# Side-chain edits in a minibinder against a SUKH-4 immunity protein

The target surface covered by this binder combined a nonpolar, largely aromatic patch with neighbouring loops and charged side chains. It belonged to a SUKH-4 immunity protein from a Streptomycetaceae toxin-antitoxin system.

Target sequence: MARVTPEMFDSVFAADQLVRIPGESVPVRITHGPSREYFTGTGFPLVRNWLYRSPVDEPSGEFSDLGTLRPELDEFIDIPGGAKEWLLVGRLGPDLLMLDGASGRVHAILNGSDEITPAHESLQELGFFLYVMQRERALFYGPYEDTDRSEDVRGAIDQVREELAAAGPDAFTAPGGSWPRLLREFKDEWVEYAPAGGGQHAGTSYPGEHGWWVPPHPA

Starting binder sequence: MRILPMQMMRIILAVMEEMGIDYEKARKYFREFIKENDLIKPEKDLSDEEIDELIEAFREFVKEKEAE

All structures were predicted, and every binding outcome was computed from their interfaces rather than measured.

The 68-residue binder had three helices. The first laid Met6 and Met9 against target Leu51 and Phe186, the second faced target Glu185 and Glu189, and the third reached target Arg48. Each variant was compared with the working design, the best one up to that point.

## L13Y, D22T and I40G

The model suggested that these edits greatly hindered recognition of the target, and they were dropped. Binder Leu13, in helix 1, had rested against target Arg53, Gly93 and Pro94. In the binder's loops, Ile40 had met target Val214, and Asp22 had grazed target Asn111. The variant could not be placed reliably, so its contacts offered no explanation.

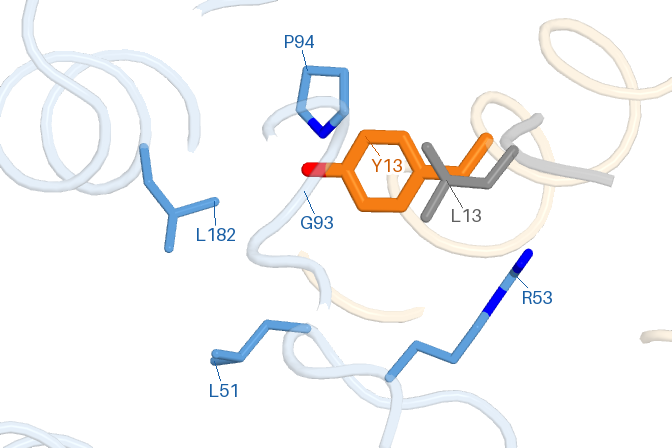
L13Y near target Arg53, Gly93 and Pro94, with the old side chain gray, the new one orange and target residues blue. Each close-up shows one of several predicted models, with close polar atoms joined by dashes; some don't hold up in repeat predictions, and the text doesn't count them.

## D45E

After D45E, the predicted affinity was about the same, and the edit was not kept. Neither acidic side chain made lasting contact with the target from this loop position.

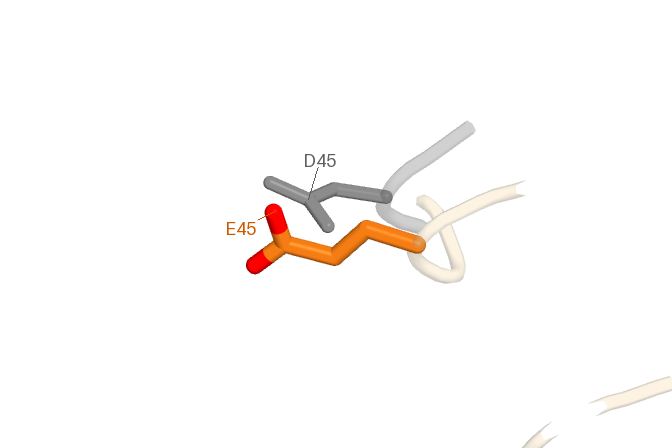
D45E, with no target residue near enough to be drawn.

## R27K, K35R and L39G

This variant was predicted to bind more strongly and became the working design. In binder helix 2, Lys27 preserved arginine's salt bridges to target Glu185 and Glu189, while position 35 stayed out of contact. Glycine at loop position 39 gave up leucine's packing against target Val214.

The binder shifted, bringing its Ile12 onto target Trp190 and parting its Arg31 from target Glu189. The new nonpolar contact may have helped, but no single edit could be credited.

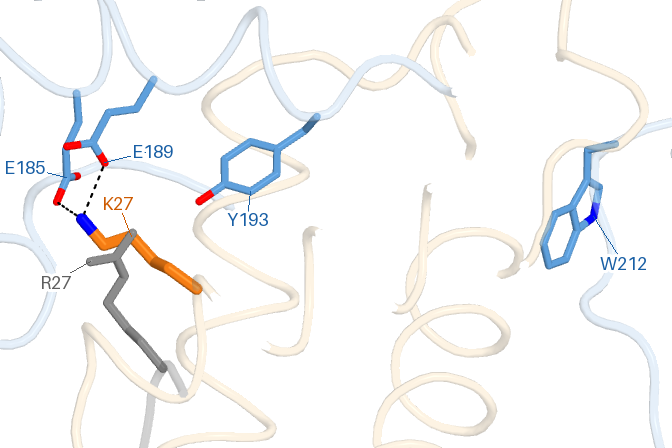
R27K near target Glu185 and Glu189.

## R31E

Here R31E was examined. Computed binding was essentially unaffected, and arginine stayed. Both side chains lay against target Tyr193 from helix 2, suggesting that this contact tolerated either charge.

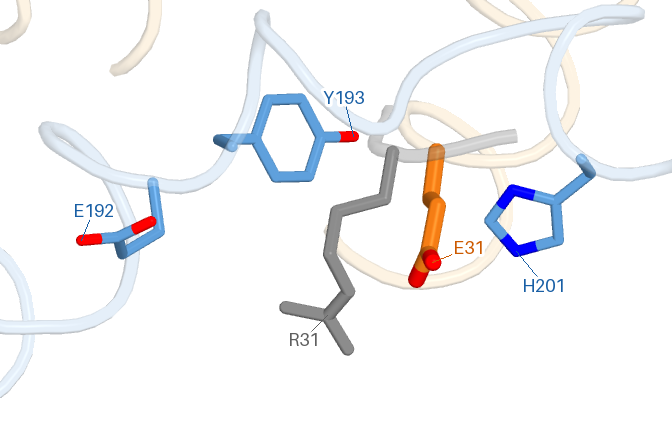
R31E near target Glu192 and Tyr193.

## M1I, M16N and E53Y

Following these edits, the binder was expected to bind less tightly, so they were discarded. Binder Met16, in helix 1, had packed against target Pro94, which the shorter, polar asparagine hardly reached. Position 1 remained peripheral, and Tyr53 in binder helix 3 found target Val214. Although other contacts formed, binder Met8 and Ile12 left target Trp190, so poorer packing along helix 1 was a plausible cause.

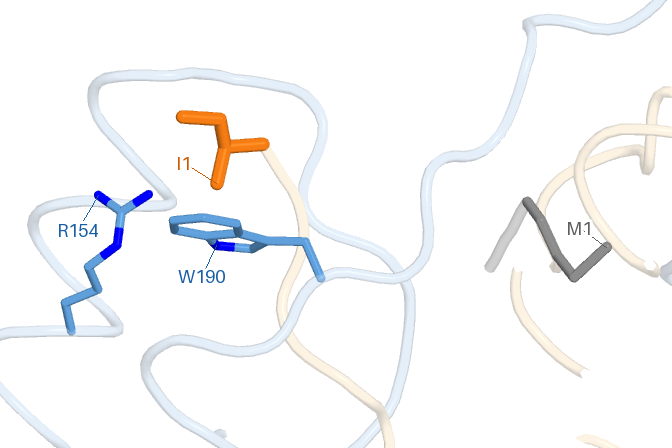
M1I near target Arg154 and Trp190, with the old binder laid onto the new pose.

## P5F, M8L and E17Y

Modelling indicated that these helix 1 edits hindered recognition, and none was kept. Binder Pro5 had touched target Phe140, Tyr144, Phe186 and Trp190, but the bulkier phenylalanine retained only Phe186. Binder Leu8 held target Tyr193 but lost Trp190. Binder Tyr17 traded a salt bridge with target Arg53 for packing and a hydrogen bond to the backbone of target Gly93. The new contacts apparently did not offset the losses.

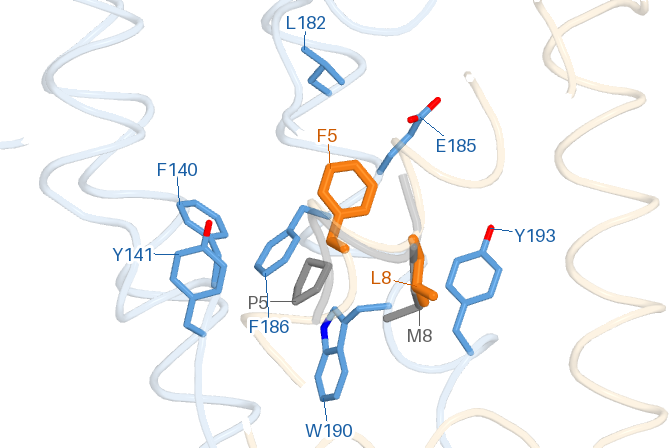
P5F and M8L near target Phe140, Phe186, Trp190 and Tyr193.

## K27V

After K27V, the computed affinity was lower, and lysine stayed. Short and uncharged, valine lost the salt bridges to target Glu185 and Glu189. Binder Pro5, Met8 and Ile12 also slipped off target Trp190. This lone edit suggested that a long, positive side chain here helped to seat the neighbouring helix as well as its own.

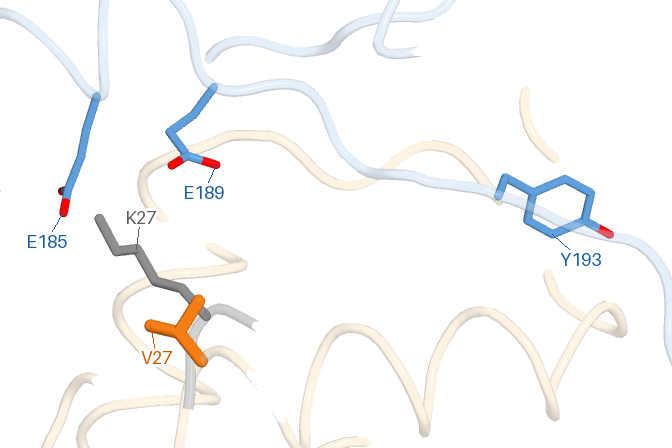
K27V near target Glu185 and Glu189.

## R10A

The R10A variant was predicted to bind more strongly and became the working design. Arg10, in binder helix 1, had placed its positive charge near target Arg48. Alanine kept the packing against target Asn49 and probably relieved the repulsion. In the shifted pose, binder Asp52 paired with target Arg48, binder Ile51 met target Asn49, and a backbone hydrogen bond joined binder Met6 to target Phe140.

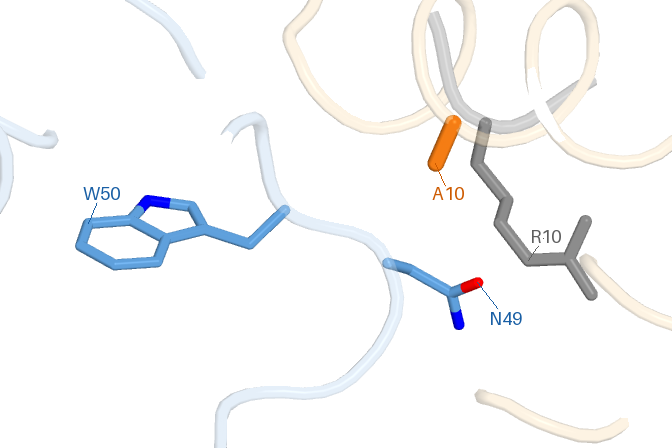
R10A near target Asn49 and Trp50.

## Y23D, P42L and L54F

Here three edits were examined together. Predicted binding was greatly diminished, and they were dropped. Tyr23, in binder helix 2, had packed against target Pro94 and formed hydrogen bonds with target Asn111 and Glu185. Aspartate lost these contacts and set a like charge beside that glutamate. Binder Phe54 also lost leucine's packing against target Trp213, while position 42 had little contact to lose.

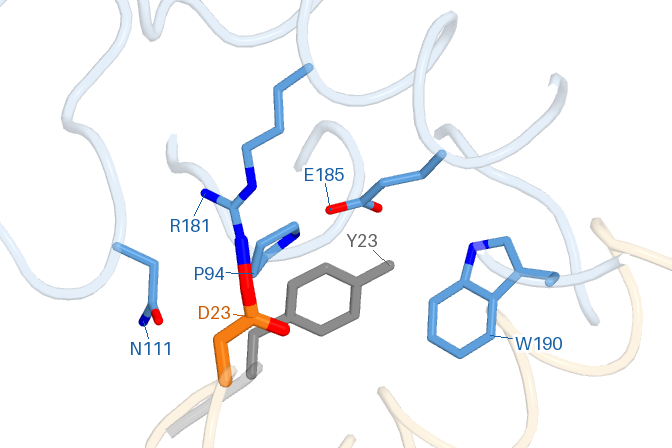
Y23D near target Pro94, Asn111 and Glu185.

## R2N, Y23D and E43P

Following these edits, the binder was expected to bind far less tightly, and the working design stood. This time binder Asp23 touched target Pro94 and paired with target Arg181, but it still lacked tyrosine's hydrogen bonds and faced target Glu185. Binder loop positions 2 and 43 made glancing contact at most. Y23D, shared with the previous variant, was the likeliest cause, although it was never tested alone.

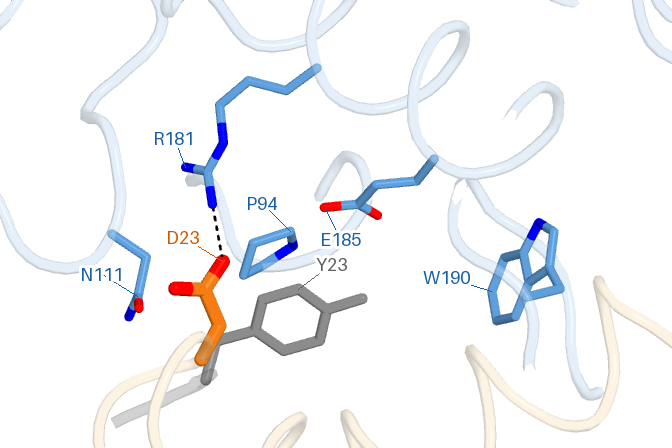
Y23D near target Pro94, Arg181 and Glu185.

## L4P, D22L and D45E

The model suggested that these loop edits enhanced recognition, and all were carried forward. Binder Pro4 settled against target Tyr141, whereas leucine had lacked a steady partner. Binder Glu45 reached the same ring and formed a salt bridge with target Arg137, while position 22 still only brushed the target. Because D45E alone had changed little, any benefit from glutamate's longer reach probably depended on the other edits made by then.

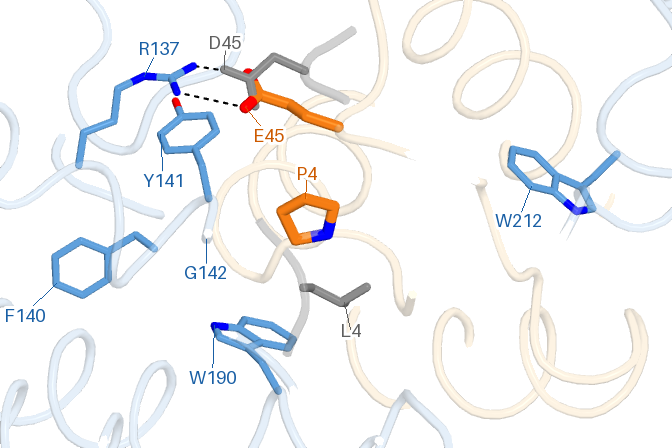
L4P and D45E near target Arg137 and Tyr141.

## E43R

After E43R, the modelled affinity was about the same, and glutamate stayed. Binder Glu43 had lain along the target loop from Ser205 to Pro207, making a backbone hydrogen bond. Arginine merely skimmed target Tyr144, and binder Leu46 left target Trp212. The contacts did not explain why these losses cost so little.

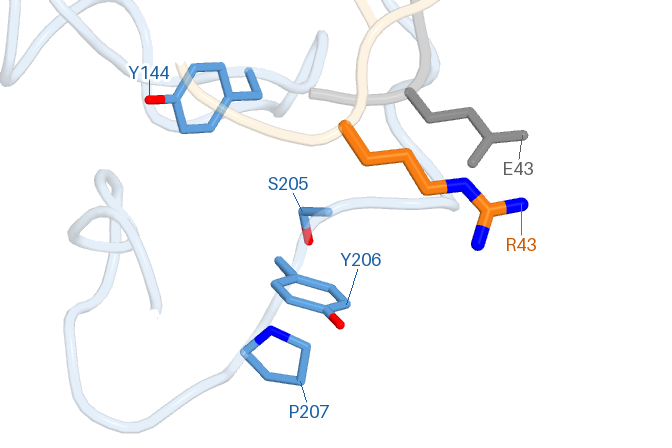
E43R near target Tyr144, Ser205, Tyr206 and Pro207.

## M1S

The M1S variant was predicted to bind about as strongly and was not adopted. Methionine had grazed target Tyr141, and serine made similarly faint contacts, suggesting that the binder's first residue contributed little.

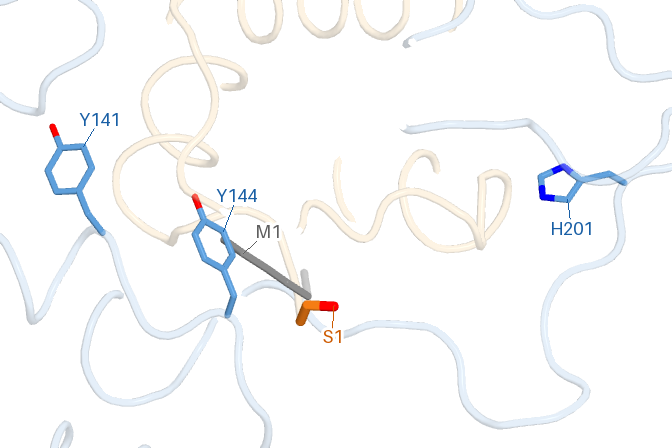
M1S near target Tyr141 and Tyr144.

## Y23S, R31L and L46H

Here Y23S, R31L and L46H were examined. Computed binding was sharply diminished, and they were discarded. Binder Ser23 still reached target Pro94 and Asn111, but not Glu185. Binder Leu31 lost arginine's salt bridge to target Glu192 and its contacts with target Tyr193, while binder His46 lost the packing against target Trp212. Any of these losses could have contributed.

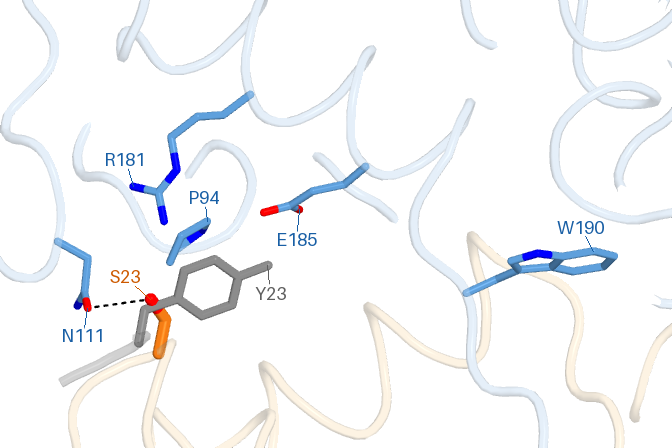
Y23S near target Pro94, Asn111 and Glu185.

## M6Q, L13H and E50V

Following these edits, much weaker binding was predicted, and none was kept. Binder Gln6 gained a hydrogen bond to target Trp50 but lost methionine's contacts with target Phe140 and Tyr141. Binder His13 formed a hydrogen bond to the backbone of target Gly93 but left target Pro94. Position 50, previously out of contact in binder helix 3, reached target His210 and Trp212. Burying polar groups strips them of water, a cost the new hydrogen bonds may not have repaid.

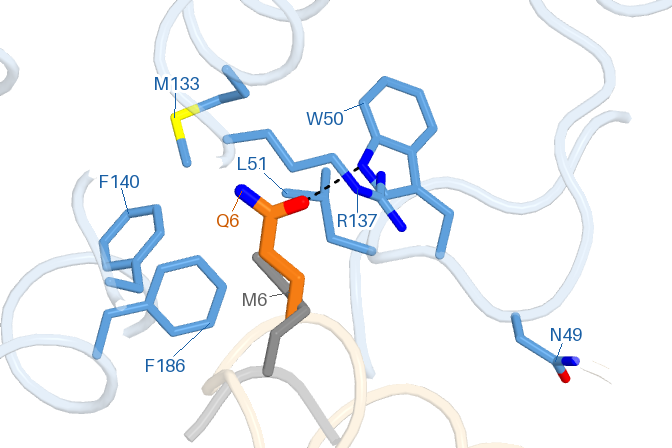
M6Q near target Trp50, Leu51, Phe140 and Phe186.

## L22R, F30L and L46K

The model indicated that these edits severely hindered recognition, and they were dropped. Binder Arg22 gained a salt bridge to target Asp114 and a hydrogen bond to target Asn111. However, binder Leu30 lost phenylalanine's contact with target Tyr193, and binder loop positions 40, 42 and 46 all left target Trp212. The lost packing against aromatic rings probably outweighed the polar gains.

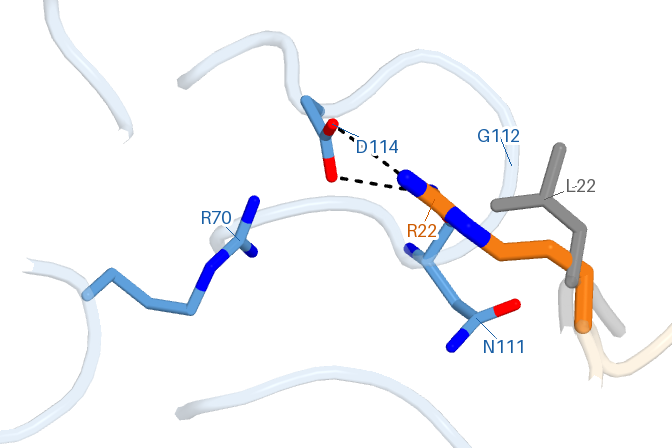
L22R near target Arg70, Asn111 and Asp114.

## L4P, R10A, D22L, R27K, K35R, L39G and D45E together

The best design overall carried these seven edits. It had a confidently modelled interface and was predicted to bind far more strongly than the starting binder.

Final sequence: MRIPPMQMMAIILAVMEEMGILYEKAKKYFREFIRENDGIKPEKELSDEEIDELIEAFREFVKEKEAE

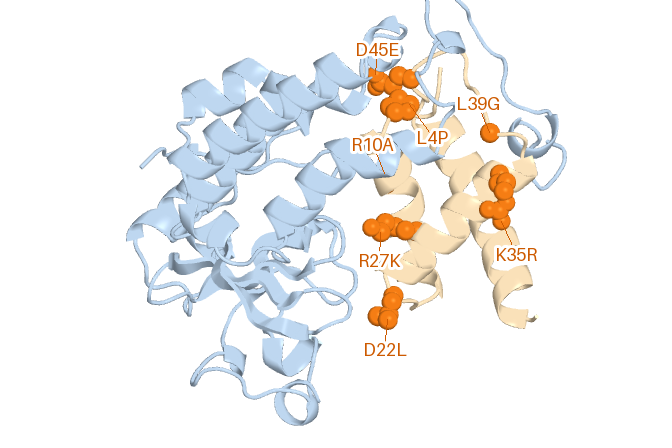
The final complex, with the target pale blue, the binder pale orange and side chains that differ from the start as orange spheres.

The predictions favored a nonpolar face on binder helix 1. Its Pro5, Met6, Met8, Met9 and Ile12 covered the patch around target Phe186 and Trp190, while its Leu13 and Met16 covered target Pro94. A small, neutral residue suited position 10, and binder Glu17 complemented target Arg53.

On helix 2, they favored tyrosine at 23 and lysine or arginine at 27, both facing target Glu185. Evidence from combined edits also supported binder Phe30 against target Tyr193, binder Leu46 against target Trp212, and binder Pro4 and Glu45 near target Tyr141.

The predictions argued against positive charge beside target Arg48, a short polar or acidic residue at binder position 23, polar replacements at binder positions 6, 13 and 16, and edits that drew helix 1 away from target Trp190.